# Nanobody substitutions against FK506-binding protein

Target, FK506-binding protein: MGGLIIEDLQEGFGKEAVKGKEITVHYTGWLENGTKFDSSLDRRQPLTITLGVGQVIKGWDEGFGGMKEGGKRKLTIPSEMGYGAHGAGGVIPPHATLIFEVELLKVYE

Starting nanobody, numbered sequentially along the chain: QVQLQESGGGLVQPGGSLRLSCAASGSTFNINSMGWYRQPPGKQREWVATIYYGGSTKYADSVKGRFAISRDNAKNTVYLQMNDLKPEDTAVYYCNAFTILGESWGQGTQVTVSS

In silico complex, binder last:
């Protein structure tokens, strides 16, 4: 039901996130009903990933593209770009639409 | 990558108890929650219990009051204490860890409740 929705909340000014580069982010994720299911901020540990290689859900691999350091986005991710019909870990129900707020902290060379 | 290893399964009589362990290794810093699922013979895998990063717990209705999930953070190990076991608790029990990068699953440990 619809595709990935990307809303820029704050423009960044630093290096641009492109496929194949490592990036460090903070994120908070909610279900559509407003339930927070995960946050790197709660753990005080940013997450470092390689973008665009399937290390994360498809909605992230596509949703961070073009983002610059210091930027913030809201991502609304349909289940087919998230955890699908099976959900995940007793945390994400089947067929869930996910809402993320993400902040790009660093792009590595 | 998170690797999970279950242990503690076995054969037990109805009314008995078992304690399952699940040791996590690898990139464990991003684990949001760990939990237990079970697959009874001929049935689909079903959720049993979850413990979250902050320590809160949730249980399936069928096990509330009988099972207790707990965590030893120093050992990256989660336990499932199973009391008052019933024949319907017979299943392969799987440990699960959830991170934003995806789920990890153990290989399973068999629990058989039989006279």
């Amino acid at each position: 039901m619809g595709g990935l929705i990307i809303e820029d909340l704050q423009e960044g000014f630093g290096k641009e996130a492109v496929k194949g580069k490592e990036i460090t982010v903070h994120y908070t994720g909610w279900l559509e009903n407003g339930t927070k299911f995960d946050s790197s901020l709660d753990r005080r540990q940013p997450l470092t990933i390689t973008l665009g290689v399937g290390q994360v859900i498809k909605g992230w691999d596509e949703g961070f593209g073009g983002m610059k350091e210091g930027g913030k986005r809201k991502l609304t991710i349909p289940s087919e770009m998230g955890y699908g019909a099976h959900g995940a870990g007793g945390v994400i129900p089947p067929h869930a639409t996910l809402i993320f707020e993400v902040e790009l902290l660093k792009v590595y060379e | 990558q998170v690797q999970l290893q279950e242990s503690g399964g076995g054969l037990v009589q109805p009314g008995g108890s078992l304690r399952l362990s699940c040791a996590a290794s690898g990139s464990t810093f991003n684990i949001n929650s760990m939990g237990w699922y079970r697959q009874p013979p001929g049935k689909q895998r079903e959720w049993v219990a979850t413990i979250y990063y902050g320590g809160s717990t949730k249980y399936a209705d069928s096990v509330k009051g009988r099972f207790a999930i707990s965590r030893d953070n120093a050992k990256n190990t989660v336990y499932l204490q199973m009391n008052d076991l019933k024949p319907e608790d017979t299943a392969v029990y799987y440990c699960n860890a959830f991170t934003i990068l995806g789920e990890s699953w153990g290989q399973g440990t068999q629990v058989t409740v039989s006279s």

All structures and effects reported here came from computational prediction, not from measurement.

## The loops around the target's aromatic pocket

Candidate 1 made the substitutions N96R and I100V in CDR3. N96 had grazed target G89, while I100 had sat against target Y27, W60 and F100, its backbone hydrogen-bonded to target Y83. The pair pushed predicted binding downward. No reliable placement emerged, but valine may have underfilled that aromatic pocket.

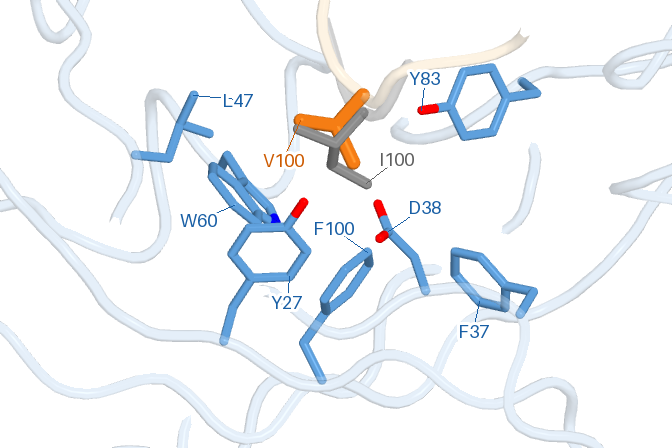
I100V near target Y27, W60, Y83 and F100, with the old side chain gray, the new one orange and target residues blue. In every panel, a dashed line is a polar contact in that particular model; the text goes by what most predictions agree on, which may be fewer bonds.

Candidate 2 combined Y53W in CDR2 with F98L in CDR3. Y53 had rested on target R43, and F98 on target Y83, A88 and V91. The modelled grip loosened. The docking was uncertain, leaving the extra bulk and the lost ring both possible causes.

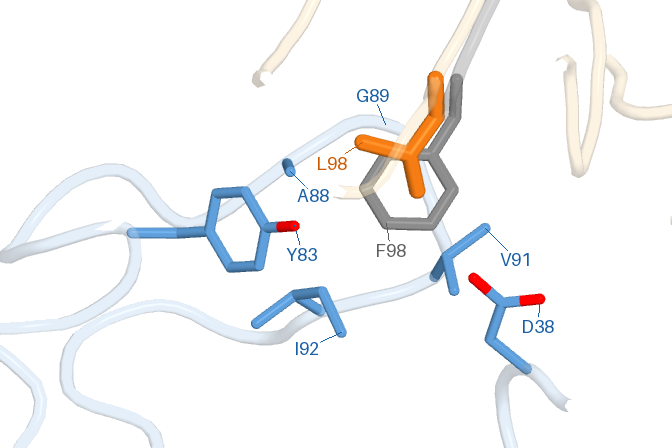
F98L near target Y83, A88 and V91.

Candidate 3 carried I31E in CDR1 and L101F in CDR3. I31 had brushed target R43, and L101 had lain against target L47. Predicted binding was weaker than in the running best, still the starting design. No dependable structure was available to explain it.

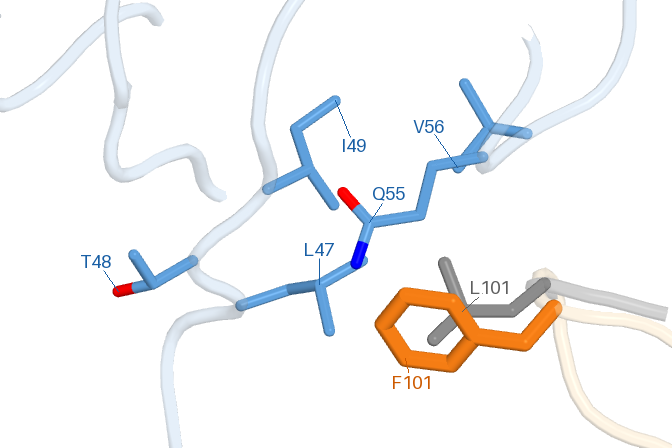
L101F near target L47, I49 and V56.

## Around target D38, D42 and R43

Candidate 4 introduced F29S in CDR1 and G54L in CDR2. F29 had only skimmed target R43, and G54 had no consistent partner. Together they pushed predicted binding upward, and this became the running best. S29 met target Q45 and L54 met target D42, although binder N32 lost its hydrogen bond to target D38. A small polar residue may have suited this polar edge, or leucine may have added useful contact surface.

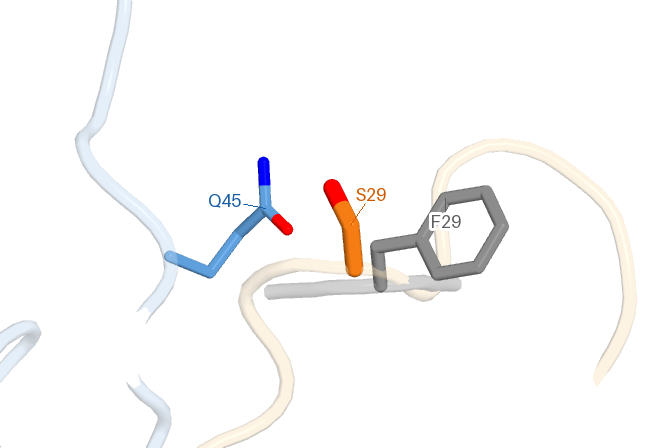
F29S near target Q45.

Candidate 5 paired Y53Q with F98W. Y53 had leaned on target R43, and F98 on target Y83, A88, V91 and I92. The predicted grip loosened. Q53 hydrogen-bonded to target R43, and W98 reached target F37 and D38 but left I92. Binder L54 and E103 came away from target D42 and A88, respectively, so the new contacts may have cost some of the surrounding fit.

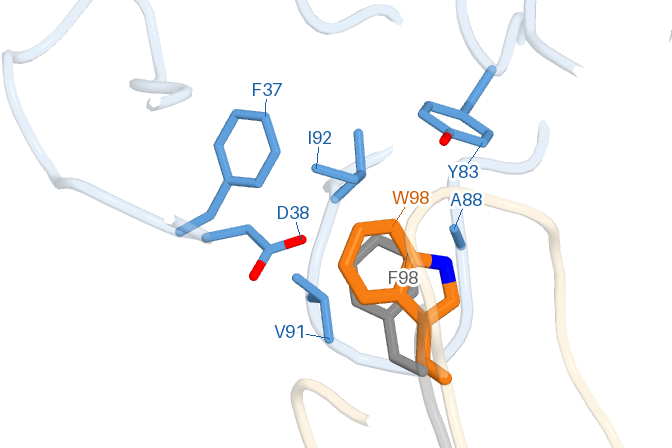
F98W near target F37, D38, Y83 and I92.

Candidate 6 changed only N32E in CDR1. N32 had touched target D38 and hydrogen-bonded to the backbone of target F37. Computed binding was stronger than in the running best, so E32 was kept. It formed a salt bridge with target R43, which apparently outweighed the nearby negative charge of target D38. Binder F98 also gained contact with target F37 and D38.

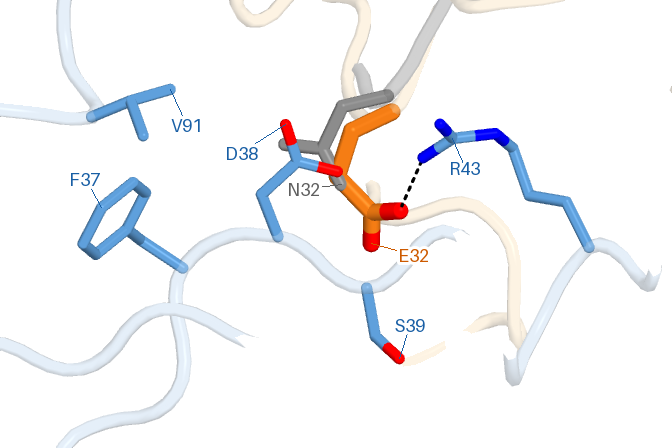
N32E near target F37, D38 and R43.

## The pocket and its rim

Candidate 7 joined Y53Q to I100W. Y53 had covered target D42 and R43, and I100 had occupied the aromatic pocket. These pushed predicted binding sharply downward. The placement was unreliable, though tryptophan may have been too large for the pocket.

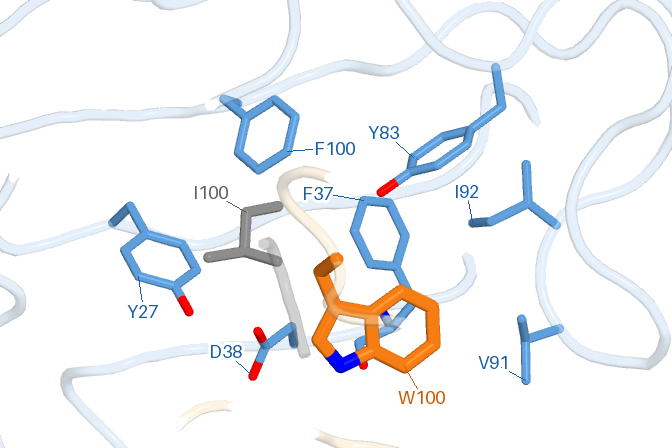
I100W near target Y27, Y83 and F100.

Candidate 8 carried Y53F and L101E. Y53 had lain on target D42 and R43, while L101 had lightly touched target I49, Q55 and V56. The modelled grip loosened greatly, and no trustworthy arrangement was found. A charge beside mostly nonpolar residues could have been costly, as could losing the tyrosine hydroxyl.

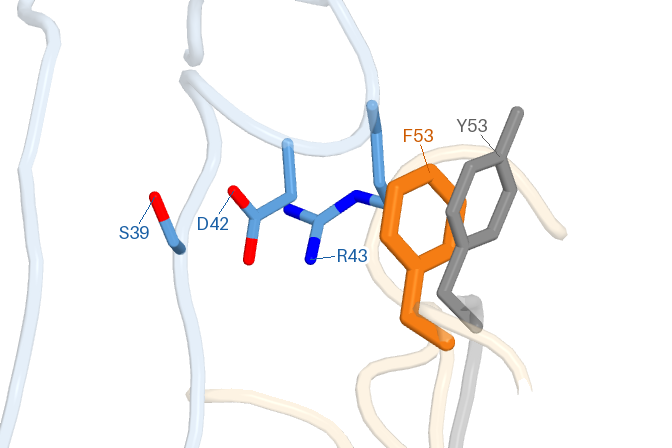
Y53F, laid onto the earlier design's pose, near target S39, D42 and R43.

Candidate 9 combined F98L and I100F. F98 had spanned target F37, D38, Y83, A88, V91 and I92, and I100 had nestled among target Y27, W60 and F100. Predicted binding was far weaker than in the running best. The docking stayed unresolved, but the exchange kept both residues hydrophobic, suggesting that shape mattered too.

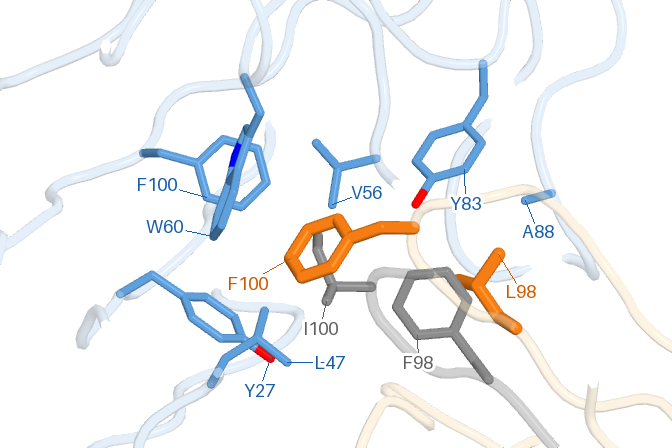
I100F and F98L near target Y27, W60, Y83 and F100.

## CDR1 and the surface from target F37 to V91

Candidate 10 made S33R and Y53H. S33 had grazed target V91, and Y53 had contacted target D42 and R43. The pair drove predicted binding steeply downward. R33 lay on target V91 and hydrogen-bonded to the target F37 backbone, but neither H53 nor binder L54 held target D42. That loss may have outweighed the gains.

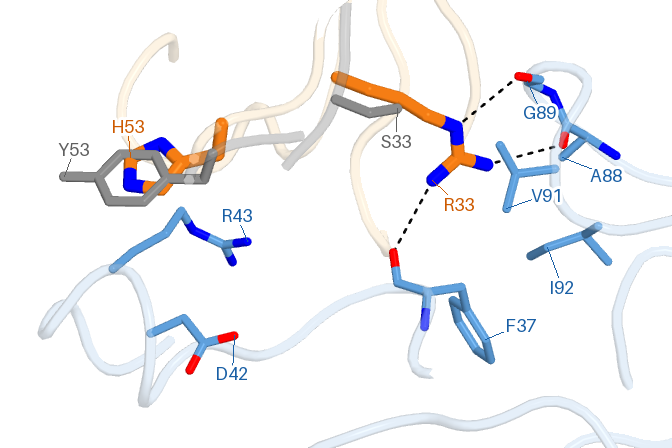
S33R and Y53H near target F37, D42, R43 and V91.

Candidate 11 paired E32S with F98I. E32 had formed the salt bridge to target R43, and F98 had covered the patch around target Y83 and V91. The predicted grip loosened greatly. No credible placement resulted, though serine could not have kept the salt bridge and isoleucine offered less surface.

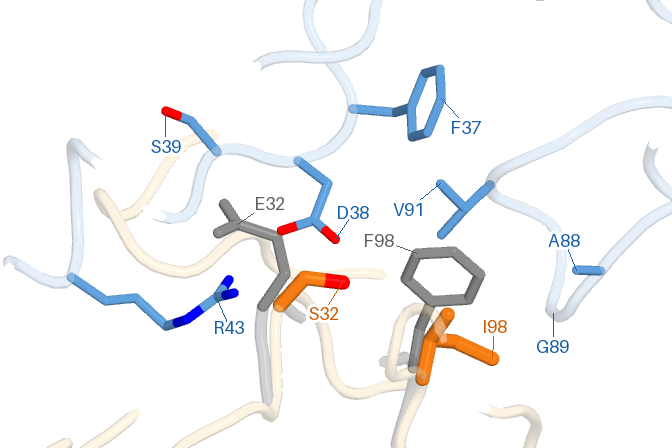
F98I and E32S near target F37, D38, R43 and V91.

Candidate 12 introduced Y53V and L54N. Both old residues had touched target D42, and Y53 also target R43. Modelled binding was much weaker than in the running best. V53 retained only target R43, N54 found no lasting partner, and binder S29 left target Q45. CDR2 had probably lost too much contact with this edge.

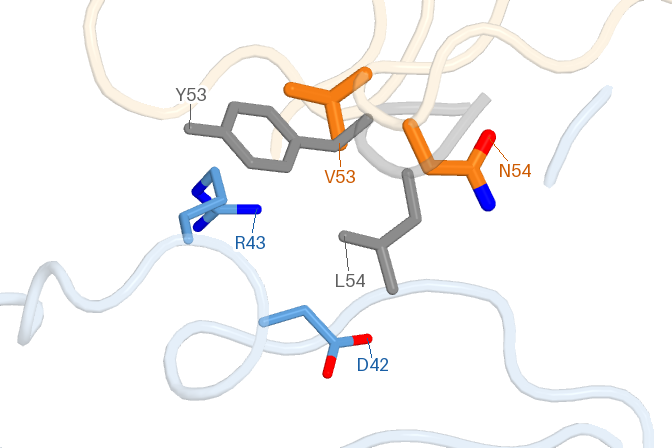
Y53V and L54N near target D42 and R43.

Candidate 13 changed only S33D, where serine had brushed target V91. This pushed predicted binding downward. D33 and binder Y52 both settled against target V91, while binder Y53 lost target D42. A carboxylate probably sat poorly beside the nonpolar valine.

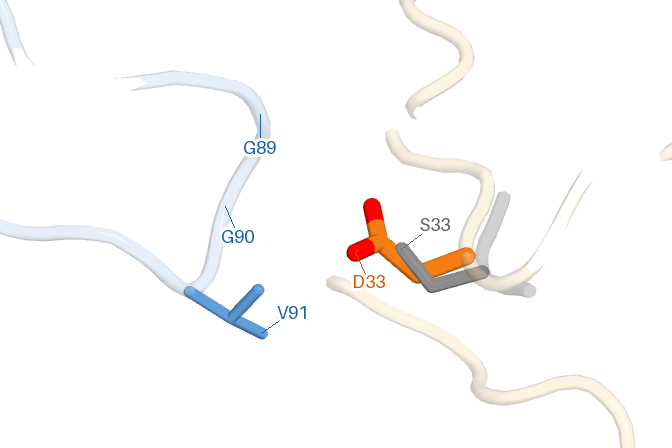
S33D near target G89, G90 and V91.

Candidate 14 combined S33Q with Y52L in CDR2. S33 had skimmed target V91, and Y52 had rested on target F37. The predicted grip tightened, and both substitutions were carried forward. Q33 lay against target V91 and hydrogen-bonded to the backbones of target F37 and G90, while L52 kept target F37. Binder T50 gained target G90, although binder Y37 lost its hydrogen bond there and binder F98 traded target F37 and V91 for G89. A long, neutral amide plausibly suited these backbone groups, but its effect could not be separated from that of L52.

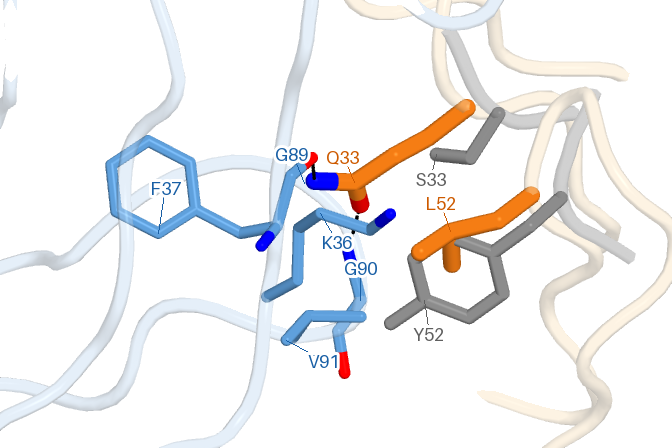
Y52L and S33Q near target F37, G90 and V91.

## Contacts with target L47 and R43

Candidate 15 carried Y53N and L101T. Y53 had lain across target D42 and R43, and L101 against target L47. Predicted binding was far weaker than in the running best. The structure was too uncertain to interpret, although both replacements were smaller and more polar.

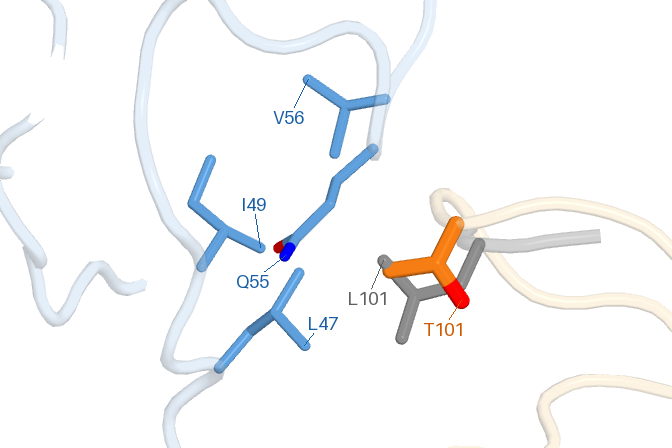
L101T near target L47, I49 and V56.

Candidate 16 made E32N and I100L. E32 had touched target D38, paired with target R43 and hydrogen-bonded to the target S39 backbone. I100 had contacted target Y27, L47, W60 and F100. The substitutions pushed predicted binding sharply downward. L100 kept the same partners, whereas N32 bonded to the target F37 backbone and formed no salt bridge. Binder Q33 and Y37 also lost their hydrogen bonds. Given candidate 6, losing glutamate was the likelier cause.

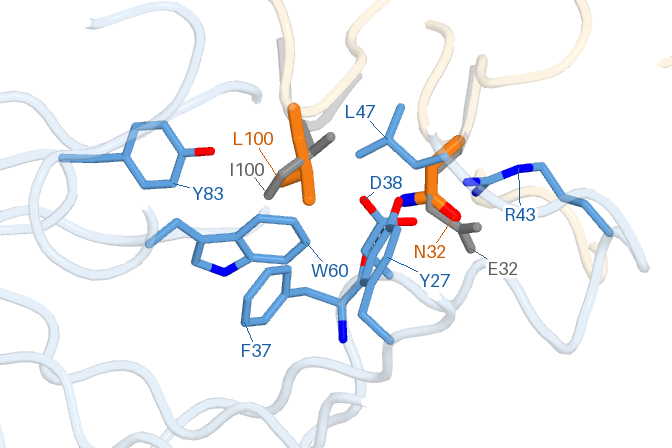
I100L and E32N near target Y27, D38, R43 and W60.

## The whole interface

Candidate 14 was the best design overall, carrying F29S, N32E, S33Q, Y52L and G54L. It was predicted to bind far better than the start, with a confidently modelled interface.

Final nanobody: QVQLQESGGGLVQPGGSLRLSCAASGSTSNIEQMGWYRQPPGKQREWVATILYLGSTKYADSVKGRFAISRDNAKNTVYLQMNDLKPEDTAVYYCNAFTILGESWGQGTQVTVSS

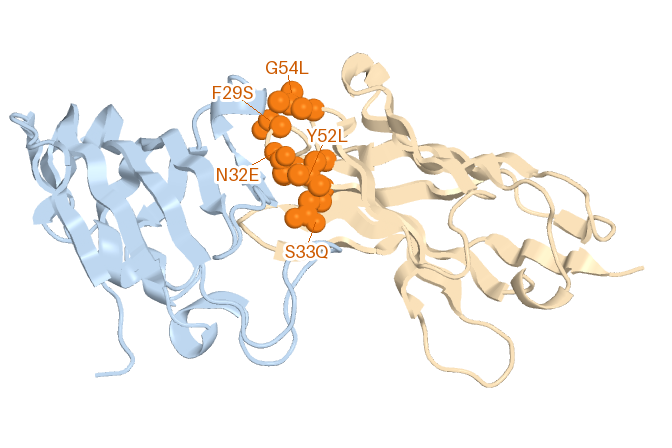
The final complex, with the target pale blue, the binder pale orange and side chains that differ from the start as orange spheres.

The predictions favored a hydrophobic CDR3 core: binder I100 among target Y27, W60 and F100, the F98 ring against target Y83, A88 and I92, and L101 on target L47. They also favored keeping binder Y53 over target D42 and R43. Every candidate that altered these positions fared worse, though always with a second substitution present.

Around that core, the clearest preference was for glutamate at binder position 32, reaching target R43 despite the acidic neighbors. The favored design also had a neutral amide at 33 for the target's backbone, a small polar residue at 29 by target Q45, and leucines at 52 and 54 against target F37 and D42. The predictions argued against aspartate at 33 and, less directly, against removing the salt bridge, reshaping the hydrophobic core or uncovering target D42.